A nanobody against a bacterial STAS domain

Our target is a STAS domain-containing protein from an Anaerolineales bacterium. The site combines the strand running through I114, Y115 and E116 with H80 on another strand, the loop residues R112 and D118, and helices on either side, one carrying R96 to S103 and the other T120 to L125.

The target sequence is: MPDETNSRVIWHDDGYIEMTFFGLQSAERLAELIAQAKDMAAAQEQHVNLLIDARRGRVGRDARSFSQMLSVGWVKNLRHVIILISADPLNTEGARESGLIISVLTAALRLRPIYESDETAARTLAASQ

The binder is a nanobody, and it starts as: EVQLVESGGGLVQAGGSLRLSCAASGFTISDYNAYWYRQAPGKEREWVAAITYQGLRGYADSVKGRFTISRDNSKNTVYLQMNSLKPEDTAVYYCNVNKWRNFLTLDSYWGQGTQVTVSS

This is the structural model for those sequences.
Amino acid sequence: MPDETNSRVIWHDDGYIEMTFFGLQSAERLAELIAQAKDMAAAQEQHVNLLIDARRGRVGRDARSFSQMLSVGWVKNLRHVIILISADPLNTEGARESGLIISVLTAALRLRPIYESDETAARTLAASQ
Amino acid sequence: EVQLVESGGGLVQAGGSLRLSCAASGFTISDYNAYWYRQAPGKEREWVAAITYQGLRGYADSVKGRFTISRDNSKNTVYLQMNSLKPEDTAVYYCNVNKWRNFLTLDSYWGQGTQVTVSS
């Protein structure tokens, strides 16, 4: 069952962090997931890549407090941010809602993300150094 | 008049090498991620290699160590160096470039493809 409890942050031994979002994210849940990703990144001595899969996630309007997201801050050792997006985002309502998660997350990153619609390519790029 | 044109395909013996080129005209490729895909008859198109606008490179497992993707932004061209070719590499190879201006707006171009045939 795809809901926000399936959303997760995973460390891959290939050297990257994967954030995956499912369903409607509360502000509290989003902050928890961001904190987990930050802790994983801070534990590494070298730069790490971040893969964000928001294709199946949404953010509620009340959860979009911009000031809360800015207070999170990201660690300095992120190198590349790859965002896995739907190949046809204009034809689905979910694609627009996924875009809102992407907008919230990227506001704090201060890095230009690499958007990718091919999942195999995205995961391979994330694992590359 | 926007075009993406592959070249460099042909017939080669197993173990040989080919270099594919993908030349863009009518637009500047430097902000685009670039990809090579291939499709054998009766098969689904499969991803082969990618190079991002930042220079990060990735390869499918079946070609790692044998193929190298590269780009030359001054020539508006992407390359695929294919070494140690196998009959299984026989396919039409397609060049694709993508630029997401944001999460909703995709600028994407595909070439017409170039045939690679590897004989045993």

Residues are numbered sequentially along each chain, rather than by an antibody convention. Every structure and every effect we discuss comes from comparing computed models, and none has been measured. Each trial adds mutations to the best design so far, which we call the template.

At the outset, the binder's CDR1 forms hydrogen bonds with the target's Y115 and E116, and its CDR2 spreads over the target's H80, R112, I114 and L125. Aromatic side chains from CDR3 reach toward the target's Y115 and G99. The framework takes part too, with the binder's W47 lying against the target's T120, A121 and T124.

In the first trial, the binder bearing Y35S/G58N/N102R/L104V is predicted to underperform the template. The binder's Y35, in CDR1, had rested against the target's E116 and hydrogen-bonded to it. Its G58 and N102 only grazed the target, and its L104 made no lasting contact. The mutant cannot be placed on the target with confidence, so we have no new contacts to read and cannot single out a mutation. The template stays.

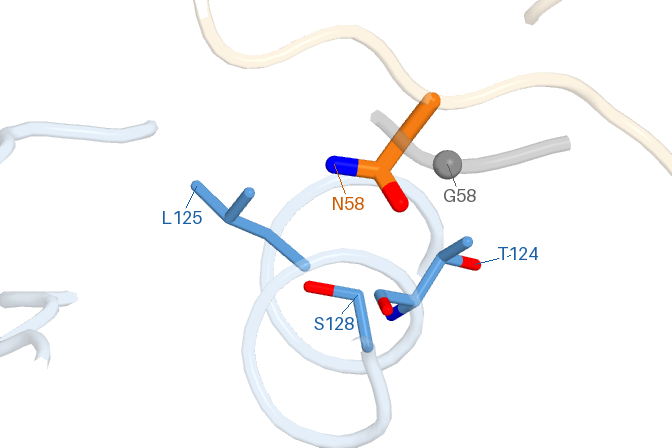
G58N near the target's T124, L125 and S128, with the old side chain in gray, the new one in orange and target residues in blue. In every panel, a dashed line is a polar contact in that particular model; the text follows the consensus of the predictions, so the two can differ.

Next we evaluate Y53F/N102D, and the result is a looser predicted binder than the template. The binder's Y53, in CDR2, had lain along the target's R112, hydrogen-bonding to both its side chain and its backbone. Phenylalanine keeps the ring but lacks the hydroxyl, which could explain the result. However, CDR3 gains a negative charge near the target's Y115 at the same time, and no reliable pose emerges to separate the effects. We keep neither.

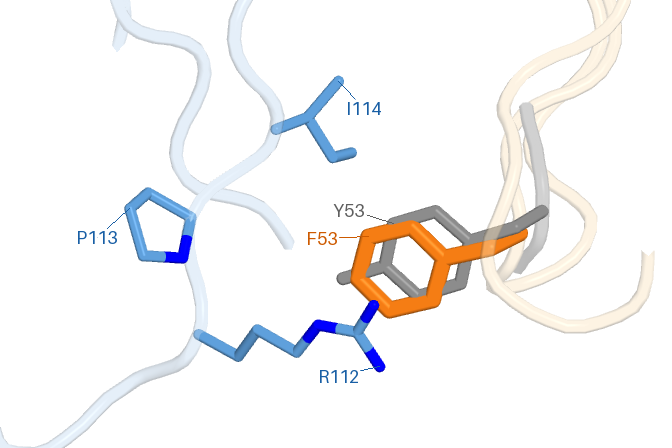
Y53F beside the target's R112, P113 and I114.

The L56W/Y59K variant may well bind less tightly than the template, according to the prediction. Both positions are in CDR2, where L56 had nestled among the target's H80, L125 and S128, while Y59 merely brushed its T124. Tryptophan might be too large for that space, but the pose is uncertain and the lysine could also matter. The pair is dropped.

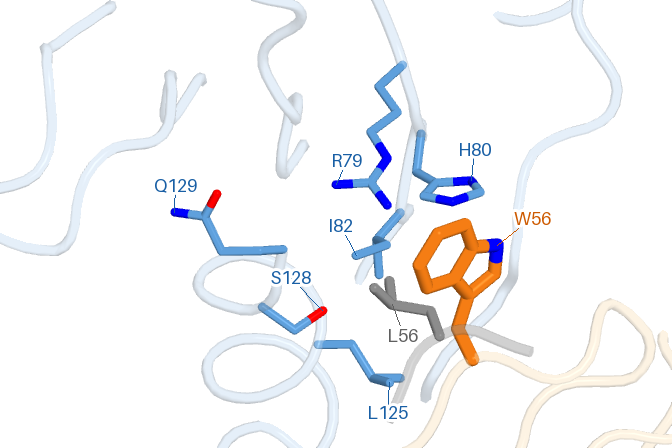
L56W among target residues including H80, L125 and S128.

The binder bearing Y35N is predicted to outperform the template. The short asparagine gives up the tyrosine's hydrogen bond and only skims the target's E116 and A121. Over in CDR2, the binder's L56 slips off the target's S128, but Y53 and Q54 gain hydrogen bonds to the backbone of the target's P113 and R112, respectively. Perhaps exchanging the bulky ring for a small amide lets the neighboring loop settle more favorably. Y35N enters the template.

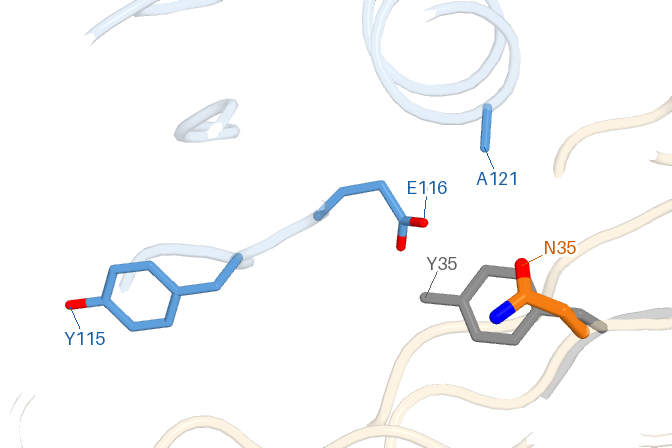
Y35N with the target's Y115, E116 and A121.

Now we evaluate T52I, and the binder is predicted to be far looser than the template. The binder's T52, in CDR2, had sat against the target's I114 and L125, so a more hydrophobic side chain might seem a natural fit. Yet the model no longer finds a convincing pose. The space may be too tight for isoleucine, or the threonine hydroxyl may help shape the loop. Threonine stays.

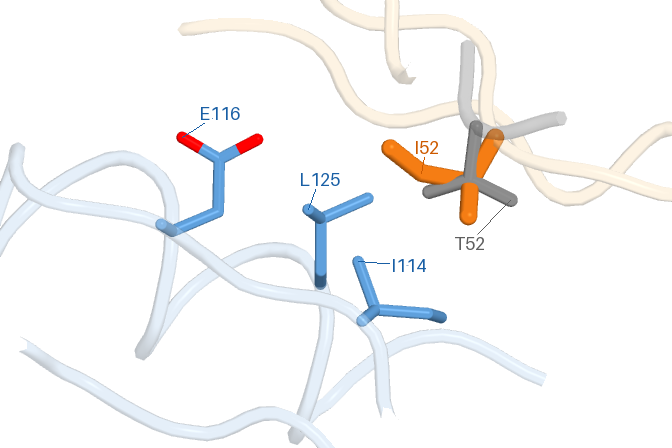
T52I next to the target's I114, E116 and L125.

Taken alone, the W100F variant is expected to bind about as tightly as the template. At this CDR3 position, phenylalanine lies against the target's I85 and Y115 just as tryptophan did. A smaller aromatic ring apparently covers this hydrophobic patch adequately, but it brings no gain, and we keep tryptophan.

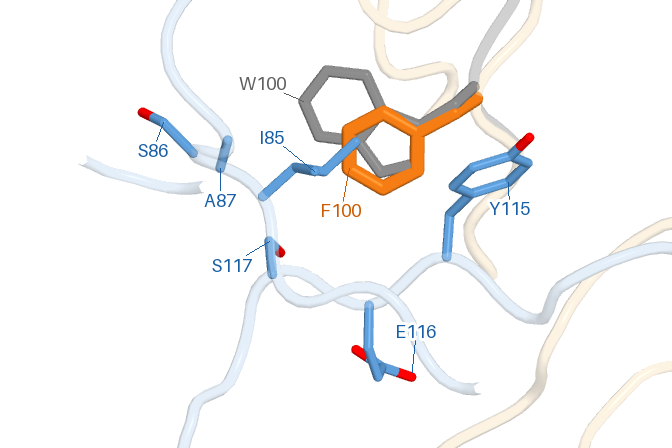
W100F with target residues including I85 and Y115.

The binder bearing Y59G performs like the template in the prediction. The tyrosine had only fleeting contact with the target's T124, and the same is true of glycine. Since a whole ring can go with so little effect, this side chain probably contributes little to the interface. The template is unchanged.

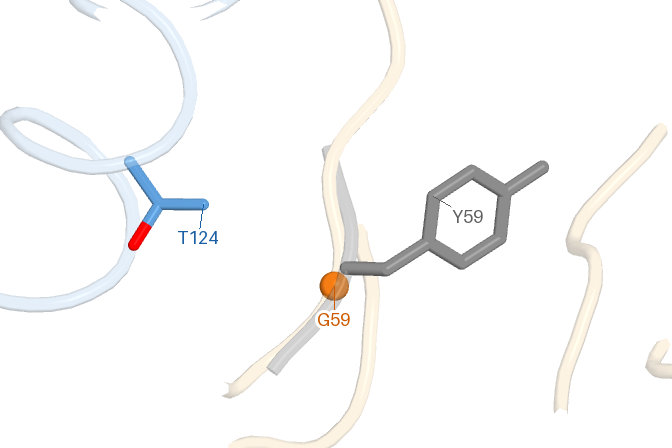
Y59G near the target's T124.

With T52H/L104F under evaluation, we get a much looser predicted binder than the template. The binder loses the threonine that met the target's I114 and L125, along with the CDR3 leucine that by now touches the target's A95. No trustworthy pose remains. Because isoleucine at binder position 52 was also very costly, crowding by the histidine is a reasonable suspicion, though this pair cannot establish it. Both are set aside.

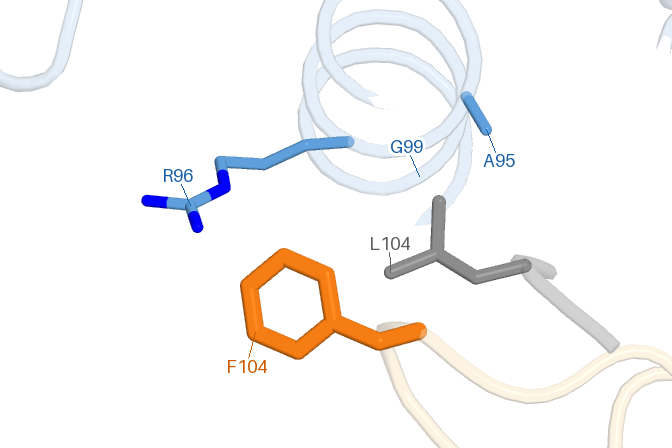
L104F near the target's A95, R96 and G99.

On its own, the L104W variant may well match the template's predicted binding. Where leucine touched the target's A95, the broad indole leans on its R96 and L100. The binder's Q54 and L56 also gain contact with the target's H80 and S128, respectively. So there seems to be room for a large ring beside this helix, although the added contact brings no advantage here and the mutation is not adopted.

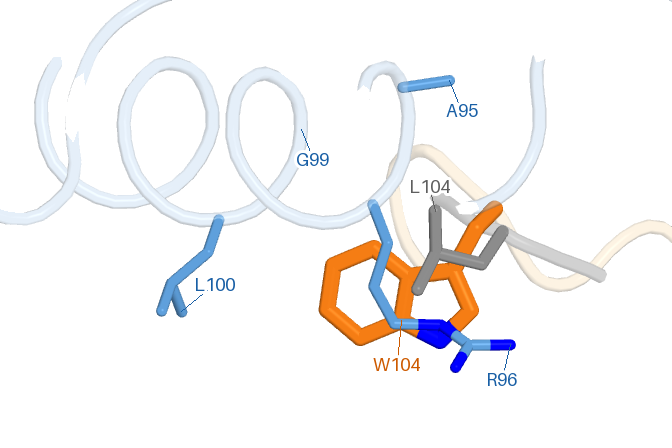
L104W alongside the target's A95, R96, G99 and L100.

The binder bearing L56V/F103W is predicted to fall far short of the template. In CDR2, L56 had bridged the target's H80 and L125, and in CDR3, F103 had fitted against the target's I102, S103 and Y115. Valine may leave a gap at one end of the site, or tryptophan may crowd the other. Without a dependable pose we cannot tell, and neither goes forward.

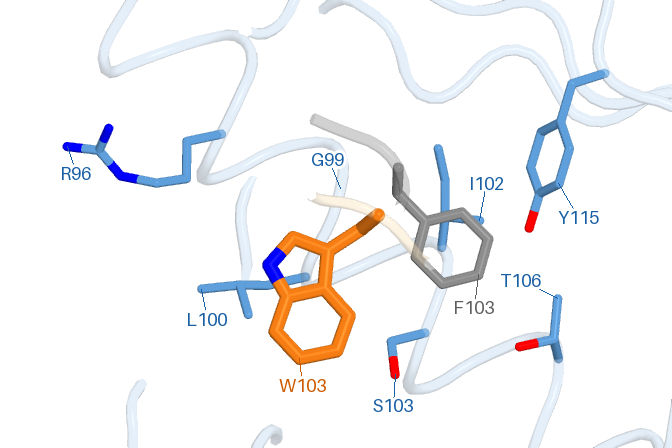
F103W with target residues including G99, I102, S103 and Y115.

We turn to Y59Q, and the resulting binder is modelled as about as tight as the template. Glutamine, like tyrosine, hardly reaches the target's T124. The binder's W47 picks up contact with the target's D118, and its L104 with the target's R96, to no net benefit. As with glycine, position 59 looks tolerant, and the template stands.

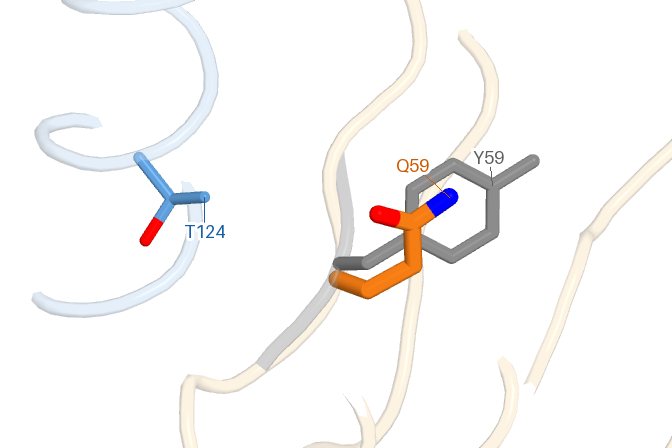
Y59Q near the target's T124.

The R57P/N102S variant is expected to hold the target less tightly than the template. The backbone of the binder's R57, in CDR2, had hydrogen-bonded to the target's S128. Proline loses that bond and only brushes the target's L125 and S128, while the binder's Q54 comes away from the target's I114. Position 102 makes no persistent contact before or after. Proline, which stiffens the backbone and has no amide hydrogen, is therefore the likelier cause, though it is not tested alone. We discard both.

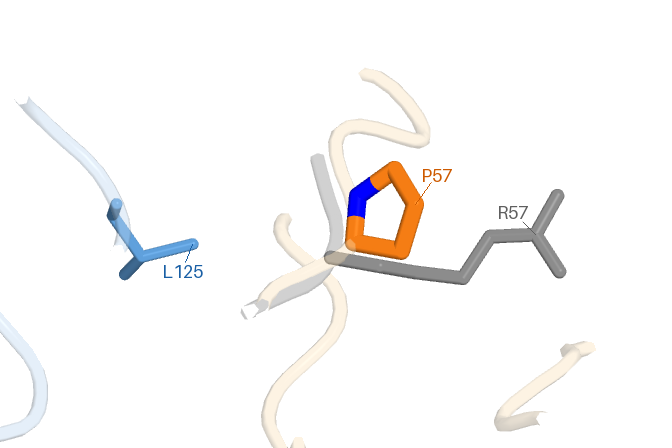
R57P near the target's L125.

The binder bearing G58V/L104F is predicted to do better than the template. In CDR2, glycine had scarcely met the target's T124, L125 and S128, whereas valine sets a compact hydrophobic side chain against T124 and L125. In CDR3, phenylalanine lies on the target's R96, where leucine had touched its A95.

The pose shifts as well. The binder's N35 now hydrogen-bonds to the target's E116, the backbone of its D31 bonds to the target's R112, and its W47 meets the target's D118. In exchange, the binder's N33 and Y37 lose their hydrogen bonds to the target's Y115 backbone and D118, and its T52 leaves the target's L125. Filling the gap beside the helix is a plausible benefit, but the credit belongs to the pair, and both join the template.

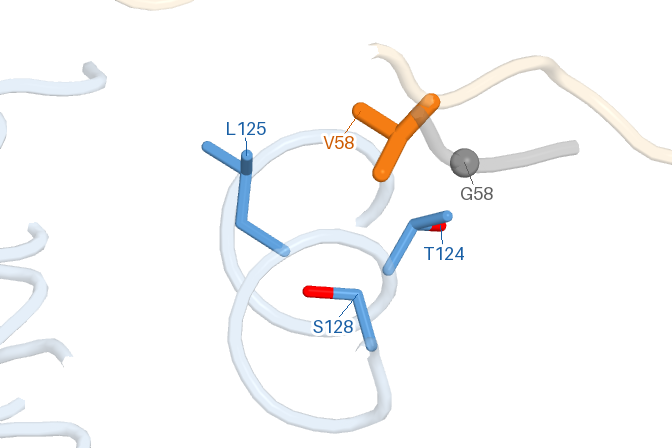
G58V with the target's T124, L125 and S128.

Next comes Q54H, which gives a far looser predicted binder than the template. The binder's Q54, in CDR2, had hydrogen-bonded to the target's H80. Histidine rests against the target's H80 and I114 without making that bond. This suggests that simple contact is a poor substitute for a polar partner to H80. Glutamine stays.

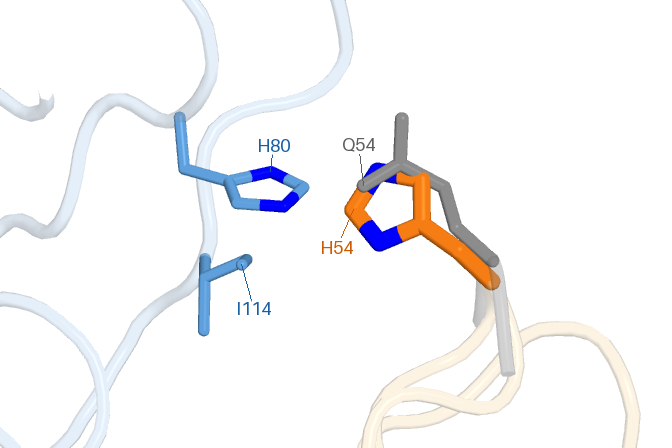
Q54H beside the target's H80 and I114.

Taken alone, the Q54F variant may well bind less tightly than the template, by the model's estimate. Phenylalanine likewise trades the hydrogen bond for contact with the target's H80 and I114, and the binder's L56 loses touch with H80. The missing bond again seems to matter, although the contacts do not explain why histidine costs more. We do not keep it.

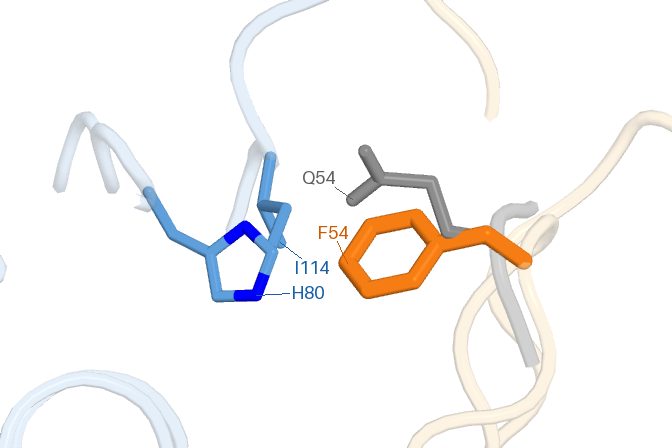
Q54F beside the target's H80 and I114.

The binder bearing Q54H/L56T/F103S/F104W is predicted to outperform the template. Its H54 again lies against the target's H80 without a hydrogen bond. This time, though, the binder's T56 supplies one, replacing a leucine that had only rested against the target's H80, L125 and S128. That handover may explain why histidine is now tolerated.

In CDR3, the phenylalanine that touched the target's S103 becomes a serine that only grazes the target's L100. The binder's W104 makes a backbone hydrogen bond to the target's R96, which F104 had simply leaned on. Elsewhere, the binder's D31 gains a salt bridge to the target's R112, its N33 a hydrogen bond to E116 and its Y53 contact with I114, while its W100 leaves the target's S98. We cannot divide the gain among these mutations, and all four are kept.

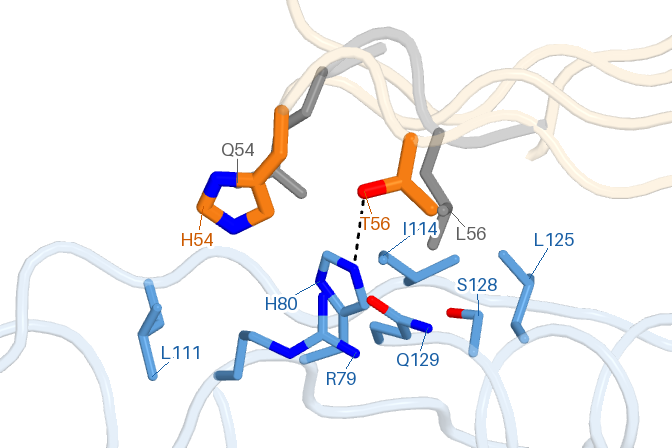
L56T and Q54H among target residues including H80, I114, L125 and S128.

That makes our best design the starting nanobody with Y35N/Q54H/L56T/G58V/F103S/L104W. It is predicted to bind far better than the start, with moderate confidence in the modelled interface.

Its sequence is: EVQLVESGGGLVQAGGSLRLSCAASGFTISDYNANWYRQAPGKEREWVAAITYHGTRVYADSVKGRFTISRDNSKNTVYLQMNSLKPEDTAVYYCNVNKWRNSWTLDSYWGQGTQVTVSS

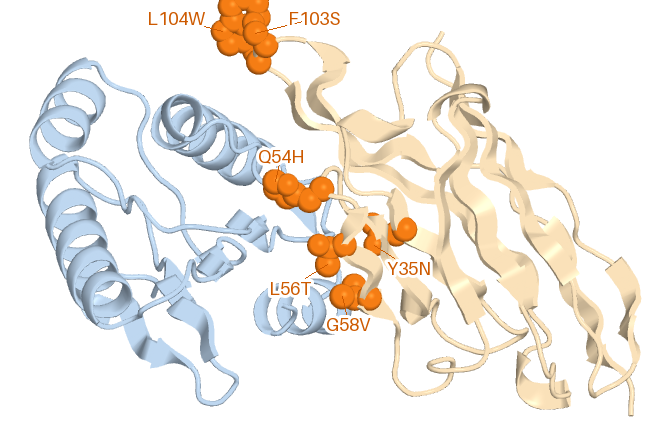
The final complex, with the target in pale blue, the binder in pale orange and the side chains that differ from the start as orange spheres.

So what does this target want? Along its strand and the adjoining loop, the predictions favor polar partners: the binder's small amides N33 and N35 for the target's E116, N98 for the backbone of its Y115, and the acidic D31 and aromatic Y53 for its R112. They also favor a hydrogen bond to the target's H80, whether from glutamine at binder position 54 or threonine at 56.

Around those bonds, the models favor hydrophobic cover. The binder's W47 and compact V58 lie along the target helix bearing T124, and an aromatic ring at binder position 100 covers the target's Y115. A ring at binder position 104 suits the target's R96, though it features in gains only alongside other mutations. Binder position 59 seems largely indifferent.

The predictions argue against enlarging the binder's T52, which sits against the target's I114, and against leaving the target's H80 without a hydrogen-bonding partner. More tentatively, since these changes came with others, they discourage removing the hydroxyl of the binder's Y53, placing tryptophan at its positions 56 or 103, and putting proline at 57.